Target (a polymerase nucleotidyl transferase domain-containing protein from the Microgenomates group): MTKATLEKEIQSITSQIVKKYKPTKVILFGSAARGEFDPEKSDLDFFVVKNDKRKKFKRMQTLYQLVQKNLPADFIVYTPKEVAERSKLGDPFILSILREGKILYGR
Starting binder (a nanobody): QVQLQESGGGLVQAGGSLRLSCAASGRTDNIAVMGWFRQAPGKEREFVAAISWVFGSTKYVDSVKGRFTISRDNSKNTVYLEMNSLKPEDTAVYYCGAALLYTFDGSNPDDYDYWGQGTQVTVSS

Predicted structure:
């Protein structure tokens, strides 16, 4: 798989999330963000910020249903309040995403 | 808001070189792609080059490949267009654009959220 093919898929997924779900931020994290992506070993990982009042599982399920994709992808959706709360608590997972992730969309 | 300011345009003889700069200010941390477009009188705005902040990938329109180079400084604030071997057909107002949504090739002007005022490049024969 070429770098161009990977980047086009990331663009396609991100554009669909932004257009259909309308978040405030989309961040790529994990192996793809580190330049280490192998589609046989891992999924694309998207961290999405939206003030969505539903439980986290429902937000994630919505994105799985909305997004057409050619590569495996995982979605994690937090509200801005949840991001702030977990950051304040020092949650290493959230801090790594914010520190090392690649911002694909933000407003 | 993001504000973009182009500079470096001017009058140059065919075969010459110019370096355009685009300085971004304001809320620049969310810029995903910056690009250069150009518009000659009576024509539509044409894609020239783009660079991704996400992966550092570049894209060029075929007519400038090998002659123009897009680059950025290590901050996200400034993008450059080095223009060599200039031709009269390169004469246009050059616009810098910034997109908040990551796009692979950067060639569609509708993907850009912010534009500069433009800088004139005139290439005489």
């Amino acid at each position: 798989m070429t770098k161009a093919t990977l980047e086009k898929e990331i663009q396609s997924i991100t554009s669909q999330i932004v257009k259909k779900y309308k978040p405030t931020k989309v961040i790529l994290f994990g192996s793809a963000a580190r330049g280490e992506f192998d589609p046989e070993k891992s999924d694309l990982d998207f961290f999405v910020v939206k003030n969505d009042k539903r439980k986290k599982f429902k937000r994630m399920q919505t994105l799985y249903q909305l997004v057409q994709k050619n590569l495996p992808a995982d979605f994690i959706v937090y509200t801005p309040k949840e991001v702030a709360e977990r950051s304040k608590l020092g949650d290493p997972f959230i801090l790594s995403i914010l520190r090392e992730g690649k911002i694909l969309y933000g407003r | 808001q993001v504000q973009l300011q182009e500079s470096g345009g001017g009058l140059v003889q065919a075969g010459g070189s110019l370096r355009l700069s685009c300085a971004a200010s304001g809320r620049t941390d969310n810029i995903a792609v910056m690009g250069w477009f150009r518009q000659a009188p009576g024509k539509e705005r044409e894609f020239v080059a783009a660079i991704s902040w996400v992966f550092g990938s570049t894209k060029y329109v075929d007519s400038v490949k090998g002659r123009f180079t897009i680059s950025r400084d290590n901050s996200k604030n400034t993008v450059y267009l080095e223009m060599n071997s200039l031709k009269p057909e390169d004469t246009a107002v050059y616009y810098c654009g910034a997109a908040l949504l990551y796009t692979f090739d950067g060639s569609n002007p509708d993907d850009y959220d912010y534009w500069g005022q433009g800088t004139q490049v005139t290439v005489s024969s």

Residues are numbered sequentially along each chain as shown, not by an antibody numbering scheme. Nothing here was measured: the structures are computed, and every reported effect rests on how a structure prediction model scored the interface.

The site on the target has two neighbouring parts. One is a helical face running from Lys3 to Val18, with Glu7, Ile10 and Gln11 near its middle. The other is strand surface, made up of Lys25, Leu28 and the stretch from Lys102 to Gly106. In the starting model, the binder's CDR2 placed Val54 on Lys102 and Leu104, and Phe55 on Glu7, Ile10 and Leu28. Its CDR3 supplied Leu101, Tyr102, Thr103 and Phe104, which lay mainly along the helical face. CDR1 contributed little beyond Asn30 against Gly106.

## Trial 1: A32P

Ala32 sat in CDR1 and only grazed the target's Ile103 and Leu104. The change put a proline there. Against the starting design, A32P was predicted to leave the nanobody a far better binder, and it was carried forward as the working design.

In the new model Pro32 lay firmly against Ile103 and Leu104. Nearby, the binder's Asp29 formed a salt bridge with Lys25 and touched Ile103, and Leu100 gained a backbone-to-backbone hydrogen bond with Gly106. Asn30 lost its contact with Gly106. A likely reason is that proline offers more nonpolar surface than alanine to two greasy target residues.

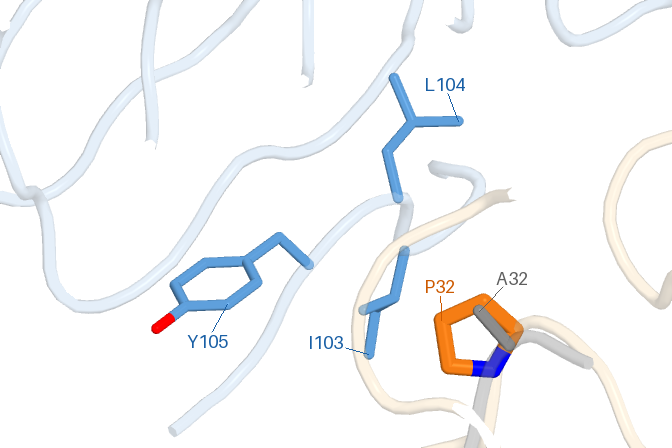
A32P in close-up, with the old side chain in gray, the new one in orange and the target's Ile103, Leu104 and Tyr105 in blue. These views use one predicted model apiece and draw its polar contacts as dashes; some don't hold up in repeat predictions, and the text doesn't count them.

## Trial 2: N30D, L101K and Y102R

Three changes were made together. Asn30, in CDR1, grazed Ile103. Leu101, in CDR3, rested on Val18 and Tyr105. Its neighbour Tyr102 hydrogen-bonded to Glu7, covered Ile10, Gln11 and Leu104, and paired backbone to backbone with Leu104.

When binding to the target was assessed, the triple variant was predicted to bind far less strongly than the working design, which stayed as it was. The model gave no reliable placement for the variant, so its contacts cannot be read. One plausible cause is that lysine and arginine put charge where two largely nonpolar side chains had been, though the trial does not separate the three changes.

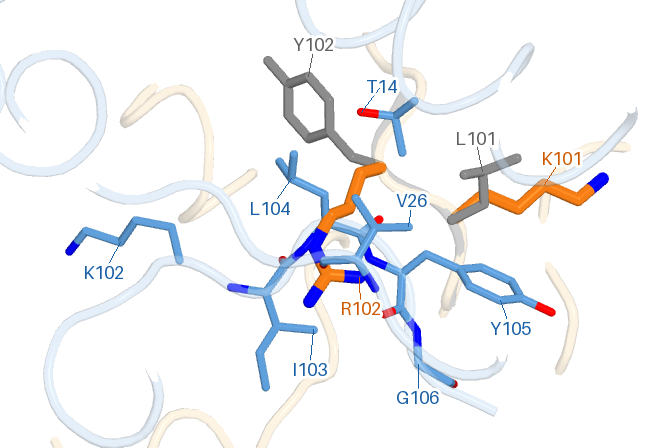
Y102R and L101K laid onto the earlier design's pose, with the target's Thr14, Val26, Lys102, Ile103, Leu104, Tyr105 and Gly106.

## Trial 3: F104Y

Phe104, in CDR3, lay against the target's Ala4, Glu7 and Lys8, while its backbone hydrogen-bonded to Gln11. The change added a hydroxyl group to the same aromatic ring.

Applied to this binder, F104Y was predicted to be roughly neutral for binding the target, and it was not carried forward. Tyr104 kept every contact Phe104 had made. Leu101 picked up Ser15, and Asp29 lost its touch on Ile103. The two side chains are close in size and both aromatic, which probably explains the small difference.

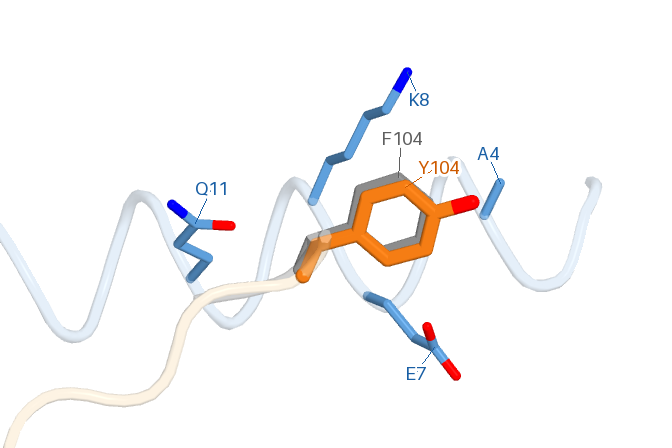
F104Y in close-up, with the target's Ala4, Glu7, Lys8 and Gln11.

## Trial 4: V54Y, F55G and L101V

Two of these changes fell in CDR2, where Val54 covered Lys102 and Leu104 and Phe55 covered Lys3, Glu7 and Ile10. The third shortened Leu101 in CDR3, which rested on Val18 and Tyr105.

Relative to the working design, binding was predicted to deteriorate sharply with V54Y, F55G and L101V in place, so nothing was kept. No dependable pose came out of the model. Glycine has no side chain with which to replace Phe55's broad nonpolar contact, and that may have contributed, but the three changes were never separated.

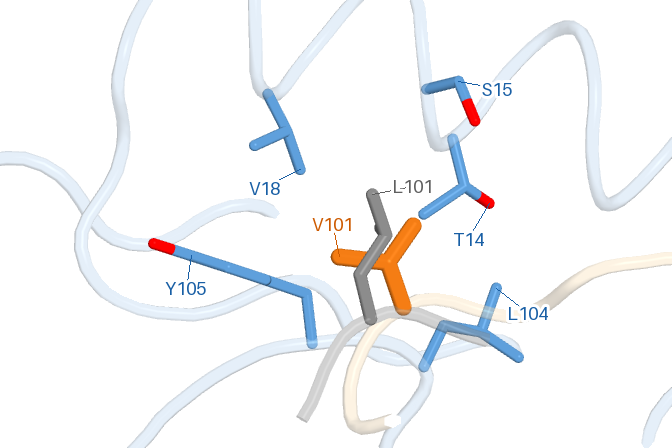
L101V in close-up, with the target's Thr14, Ser15, Val18, Leu104 and Tyr105.

## Trial 5: L101V and F104W

Both changes were in CDR3. Leu101 still touched Val18 and Tyr105, and Phe104 still covered Ala4, Glu7 and Lys8, with its backbone bonded to Gln11.

The L101V and F104W variant was predicted to bind the target far worse, and the working design stood. Yet the local contacts survived: Val101 touched Thr14, Val18 and Tyr105, while Trp104 kept its neighbours and added Gln11. The losses were in CDR1, where Asp29 gave up both its salt bridge with Lys25 and its contact with Ile103, and Pro32 came away from Ile103. Losing that pairing of opposite charges may account for part of the drop.

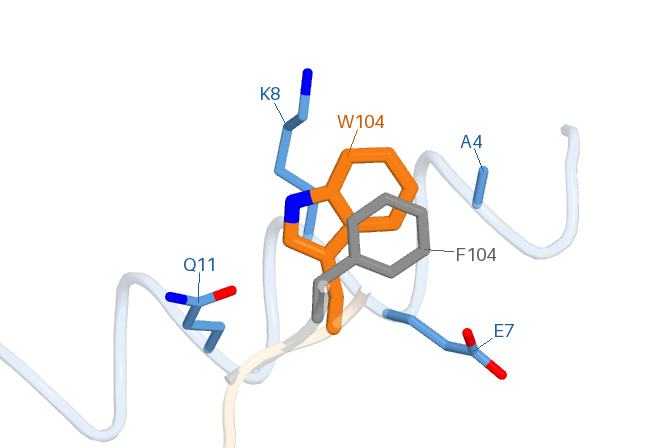
F104W in close-up, with the target's Ala4, Glu7, Lys8 and Gln11.

## Trial 6: S57Y and L100T

Ser57, in CDR2, hydrogen-bonded to the target's Glu7. Leu100, in CDR3, held Gly106 through a backbone-to-backbone hydrogen bond. The first change introduced a much larger side chain, the second a smaller and more polar one.

With S57Y and L100T in place, the binder plausibly bound the target worse by the model's reckoning, and the pair was dropped. Tyr57 made no lasting contact with the target, whereas Thr100 kept the backbone bond to Gly106. Asp29 and Pro32 both lost Ile103. Tyrosine may simply have been too bulky to keep the serine's bond to Glu7, but the share owed to each change is unknown.

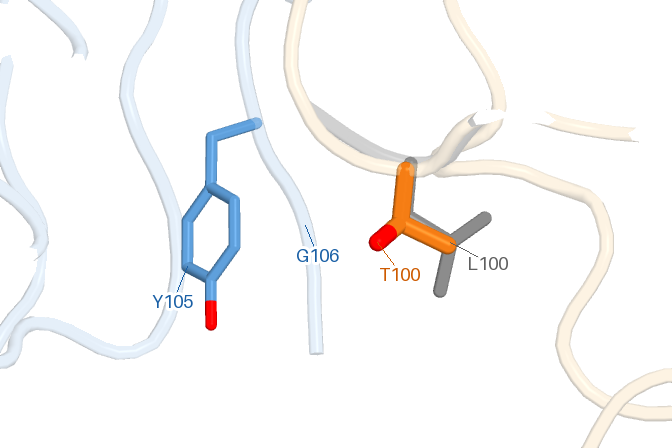
L100T in close-up, with the target's Tyr105 and Gly106.

## Trial 7: V54P and F104Y

Val54 covered the target's Lys102 and Leu104 from CDR2. Phe104 was again exchanged for tyrosine, this time alongside a proline at position 54.

Against the working design, V54P with F104Y was predicted to leave the nanobody a better binder, and both changes were carried forward. Pro54 kept contact with Lys102 and Leu104. Tyr104 held Glu7, Lys8 and the backbone bond to Gln11 but no longer touched Ala4. Since F104Y alone had made little difference, the gain probably depended on Pro54, another compact nonpolar residue, though the two may have acted together.

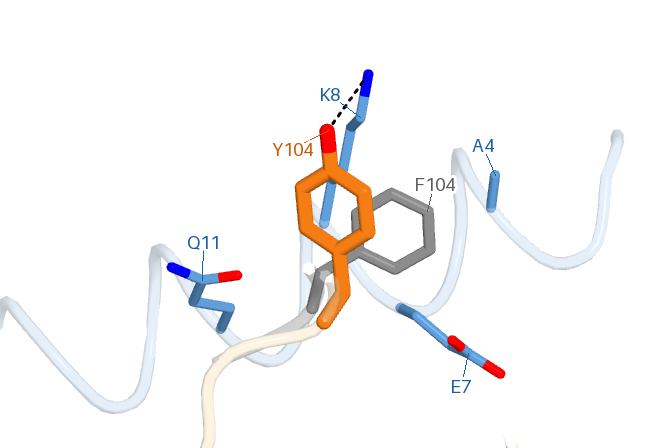
F104Y in close-up, with the target's Ala4, Glu7, Lys8 and Gln11.

## Trial 8: N30D and S57T

Asn30 still only grazed Ile103 from CDR1, and Ser57 still hydrogen-bonded to Glu7 from CDR2. One change brought in a negative charge, the other a single extra methyl group.

In the assessment of target binding, the N30D and S57T variant was predicted to bind more strongly than the working design, and it took that design's place. Asp30 touched Ile103 as lightly as before, and Thr57 kept the bond to Glu7. Elsewhere Trp53 lost Lys102, and Leu101 lost Thr14 and Ser15. The listed contacts therefore do not explain the gain, and neither change can be credited alone.

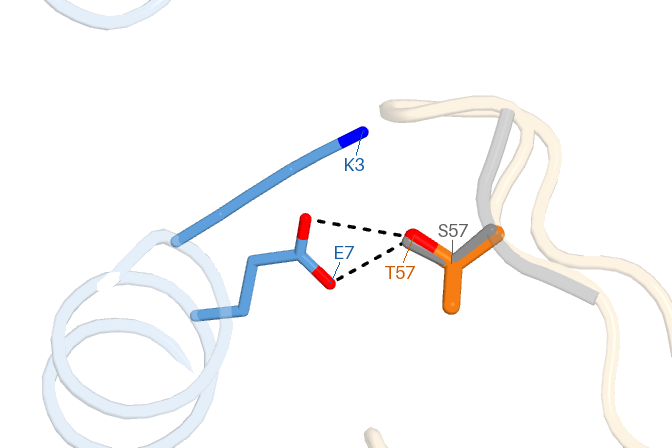
S57T in close-up, with the target's Lys3 and Glu7.

## Trial 9: P32K and P54N

This trial replaced both of the prolines brought in earlier. Pro32 lay on Ile103 and Leu104, and Pro54 on Lys102 and Leu104.

Applied to this binder, P32K with P54N was predicted to be severely detrimental to binding the target, and both prolines stayed. The variant had no trustworthy pose. Lysine and asparagine are both polar, a likely poor match for the nonpolar surface around Leu104, and lysine would also bring positive charge near Lys102.

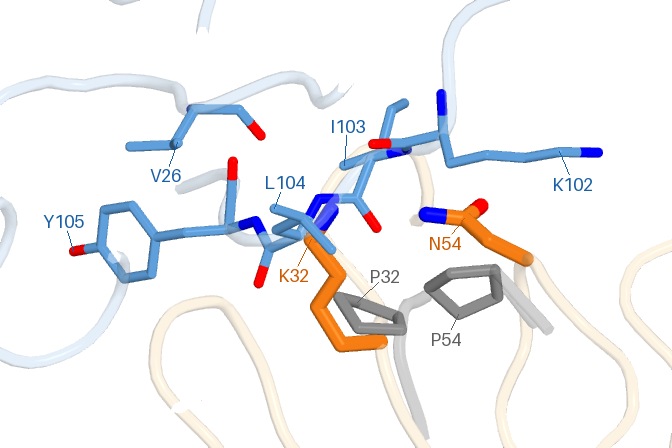
P54N and P32K laid onto the earlier design's pose, with the target's Val26, Lys102, Ile103, Leu104 and Tyr105.

## Trial 10: V33I, W53R and D105E

None of the three original residues, Val33 in CDR1, Trp53 in CDR2 and Asp105 in CDR3, held a steady contact with the target in the working design.

Relative to that design, binding was predicted to improve with V33I, W53R and D105E, and all three were carried forward. The new residues made no steady target contact either. Leu100 now touched Gly106 with its side chain, while Thr103 lost its hydrogen bond to Gln11. Any benefit from the changes must have been indirect, and the contacts do not show how it arose or which change mattered.

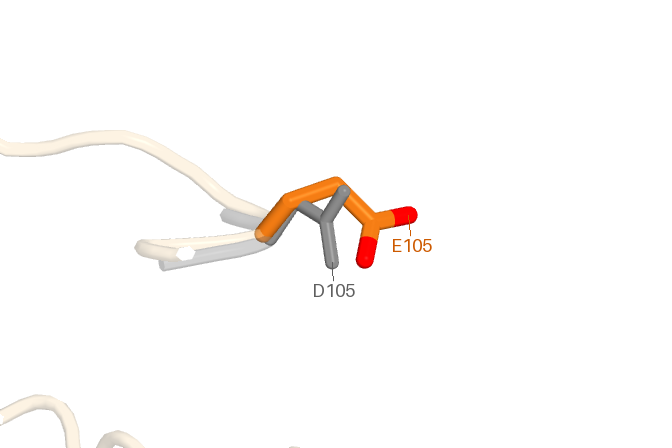
D105E in close-up, with no target residue close enough to be drawn.

## Trial 11: R27F, Y102V and Y104P

Arg27, in CDR1, used its side chain to hydrogen-bond to the backbone of Gly106. Tyr102 bonded to Glu7, covered Gln11 and Leu104, and paired with Leu104 through the backbone. Tyr104 covered Ala4, Glu7 and Lys8, with its own backbone bonded to Gln11.

The R27F, Y102V and Y104P variant was predicted to bind the target far worse, so the working design was unchanged. Its pose was too uncertain to interpret. Valine and proline have no aromatic ring or hydroxyl, so the loss of both CDR3 tyrosines may have been costly, but no single change was isolated.

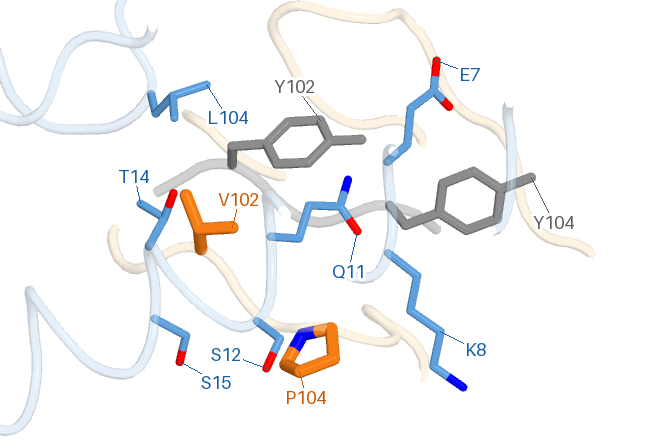
Y102V and Y104P in close-up, with the target's Glu7, Lys8, Gln11, Ser12, Thr14, Ser15 and Leu104.

## Trial 12: F55R and Y102I

Phe55, in CDR2, now spanned Glu7, Ile10, Leu28 and Leu104, bridging helix and strands. Tyr102 kept its bond to Glu7, its cover over Gln11 and Leu104, and its backbone pairing.

With F55R and Y102I in place, the binder plausibly bound the target much worse, according to the prediction, and neither change was kept. Again no pose could be relied on. Arginine's charge suits Ile10, Leu28 and Leu104 poorly, and this may be part of the reason, alongside the loss of Tyr102.

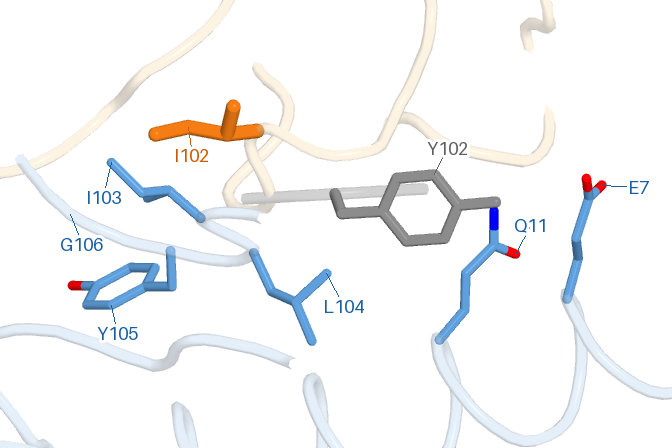
Y102I in close-up, with the target's Glu7, Gln11, Ile103, Leu104, Tyr105 and Gly106.

## Trial 13: D30V, F55H and L100Y

Asp30 grazed Ile103. Phe55 covered the same four target residues as before. Leu100 touched Gly106 and also bonded to it, backbone to backbone.

Against the working design, the trio D30V, F55H and L100Y was predicted to leave the nanobody a far poorer binder, and it was set aside. The interface could not be placed with confidence. Histidine keeps a ring but is smaller and more polar than phenylalanine, a possible weakness in a nonpolar spot, though the other two changes may have mattered as much.

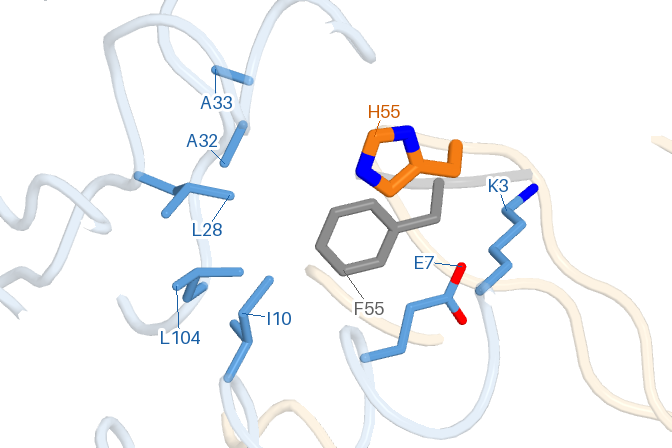
F55H laid onto the earlier design's pose, with the target's Lys3, Glu7, Ile10, Leu28, Ala32, Ala33 and Leu104.

## Trial 14: R27Q and F55R

Arg27 still held the backbone of Gly106 through its side chain, and Phe55 still covered Glu7, Ile10, Leu28 and Leu104. One change removed a positive charge, and the other added one.

On the question of target binding, the R27Q and F55R variant was predicted to bind far less strongly than the working design, which was retained. No firm pose was available. A charged side chain in Phe55's largely nonpolar surroundings is again a plausible cause, but R27Q was not tested by itself.

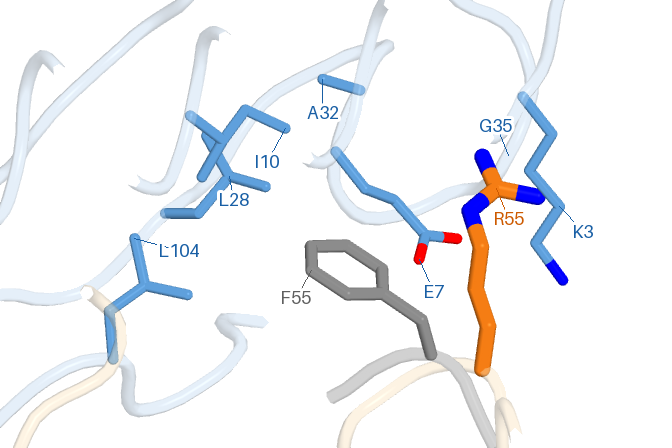
F55R laid onto the earlier design's pose, with the target's Lys3, Glu7, Ile10, Leu28, Ala32, Gly35 and Leu104.

## Trial 15: P32V and F55R

Pro32 lay on Ile103 and Leu104, close to Phe55's contact with Leu104. Here valine replaced the proline, and arginine once more replaced the phenylalanine.

Applied to this binder, P32V with F55R was predicted to be strongly detrimental to binding the target, and neither was carried forward. The model did not settle on a pose. Valine is itself nonpolar, so the charge introduced at position 55 is the easier suspect, but the pair leaves the effect of P32V unresolved.

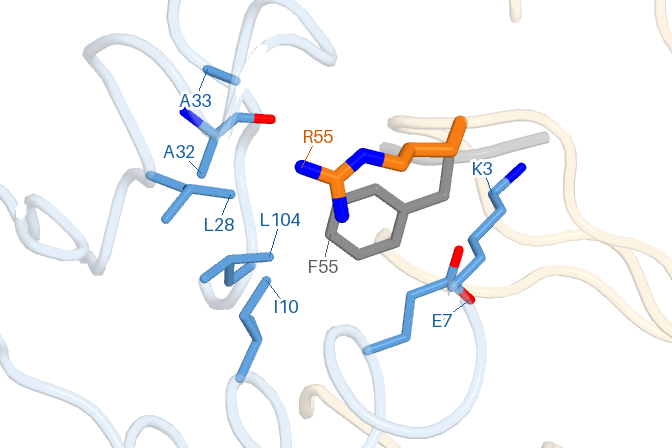
F55R laid onto the earlier design's pose, with the target's Lys3, Glu7, Ile10, Leu28, Ala32, Ala33 and Leu104.

## Trial 16: L100M

Leu100 touched Gly106 with its side chain and bonded to it through the backbone. Methionine is also nonpolar, but longer and more flexible.

Relative to the working design, binding was predicted to deteriorate with L100M, and leucine stayed. Met100 kept the backbone bond but lost the side-chain contact. Around it, Arg27 moved its bond from the backbone of Gly106 to that of Arg107, and the salt bridge with Lys25 passed from Asp29 to Asp30, with Asp29 also leaving Ile103. The more flexible side chain may have fitted less well beside Gly106.

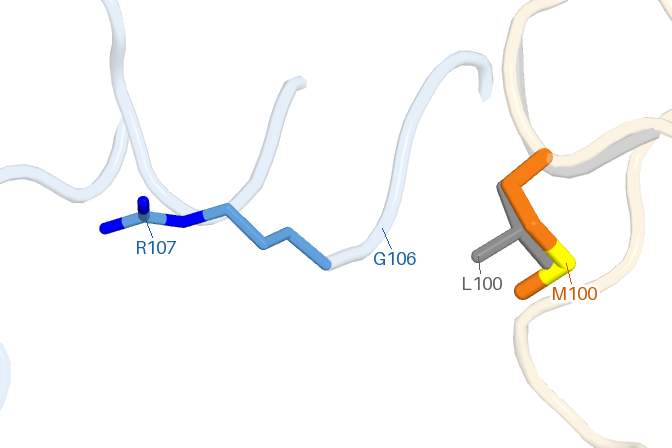
L100M in close-up, with the target's Gly106 and Arg107.

## Trial 17: L100E and Y104R

Leu100 made the same two contacts with Gly106. Tyr104 covered Ala4, Glu7 and Lys8 and held Gln11 through its backbone. Both changes brought in charge, one negative and one positive.

The L100E and Y104R variant was predicted to bind the target far worse, and the working design was kept. Its contacts could not be established. Arginine near Lys8 would set like charges close together, which may have hurt, but L100E could equally be responsible.

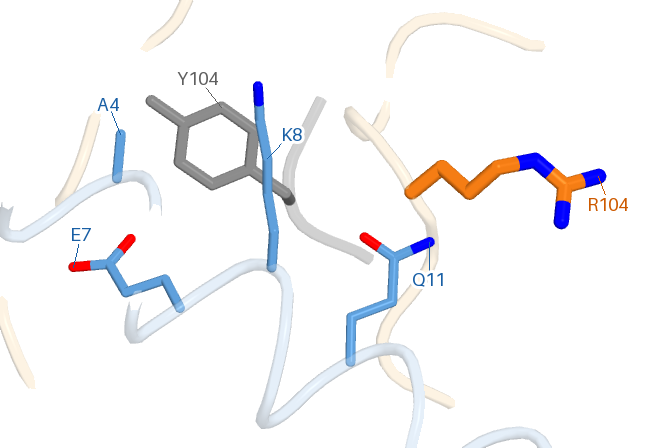
Y104R laid onto the earlier design's pose, with the target's Ala4, Glu7, Lys8 and Gln11.

## Trial 18: R27S

Arg27's side chain hydrogen-bonded to the backbone of Gly106 from CDR1. Serine is much shorter and uncharged.

With R27S in place, the binder plausibly bound the target about as well, by prediction, and the working design was left as it stood. Ser27 made no steady contact with the target, so the bond to Gly106 was lost at little predicted cost. That bond was probably a minor part of the interface.

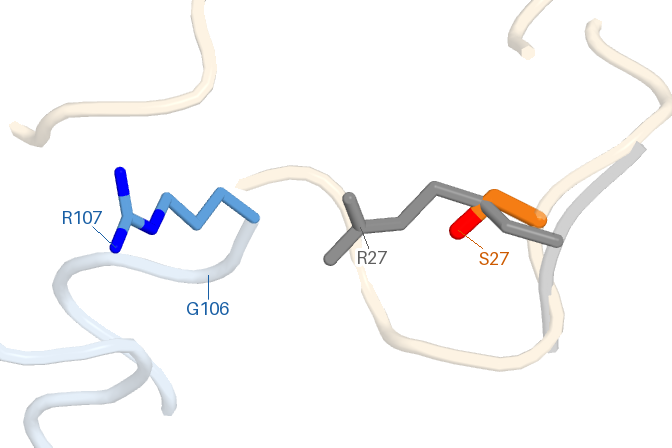
R27S in close-up, with the target's Gly106 and Arg107.

## The final design

The overall best was the working design set in trial 10. It carries A32P, V54P, F104Y, N30D, S57T, V33I, W53R and D105E, and is predicted to bind far better than the starting nanobody.

Final binder: QVQLQESGGGLVQAGGSLRLSCAASGRTDDIPIMGWFRQAPGKEREFVAAISRPFGTTKYVDSVKGRFTISRDNSKNTVYLEMNSLKPEDTAVYYCGAALLYTYEGSNPDDYDYWGQGTQVTVSS

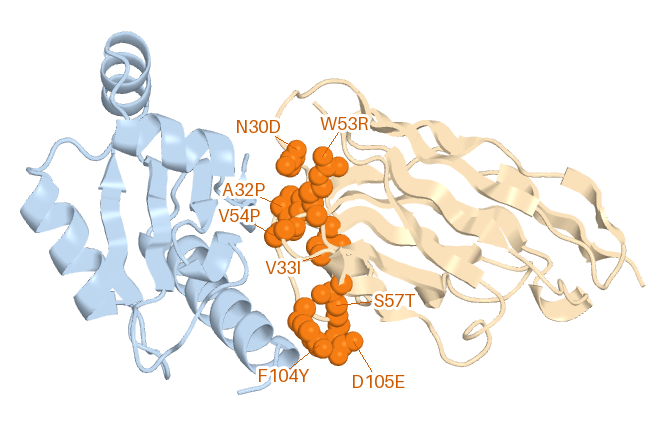
The whole final complex, with the target in pale blue, the binder in pale orange and the side chains that differ from the start shown as orange spheres.

## What this target wants from a binder

The predictions favor a compact, nonpolar patch over the target's Ile103 and Leu104. Proline at binder position 32 has the clearest support, because A32P was tried alone and brought a large predicted gain. Proline at 54 also looks favorable, though it arrived with F104Y. Polar replacements at both positions failed together.

Position 55 appears to need a large nonpolar aromatic residue to span Ile10, Leu28 and Leu104. Glycine, histidine and arginine all coincided with large predicted losses, but always in company with other changes. Tyr102 is best kept for its contacts with Glu7, Gln11 and Leu104. Arginine, valine and isoleucine there all appeared in failed combinations, so the case is suggestive, not proven.

At 104, phenylalanine and tyrosine were nearly interchangeable when compared directly. Tryptophan, proline and arginine appeared only in much poorer combinations. Position 57 favors a small residue that can hydrogen-bond to Glu7: serine and threonine both did so, while tyrosine did not. Leucine suits position 100, where even methionine alone was predicted to be worse. Leucine at 101 is the safer choice, since valine and lysine were tried only in failed combinations.

Asp29 is worth protecting for its salt bridge with Lys25, although it was never changed directly. Arg27 seems to allow more freedom, given the result with serine. The main things to avoid are charged side chains in the nonpolar contacts and several simultaneous changes to the residues that carry them. The gain from V33I, W53R and D105E is a reminder that positions without target contacts can also matter, even when the model does not show why.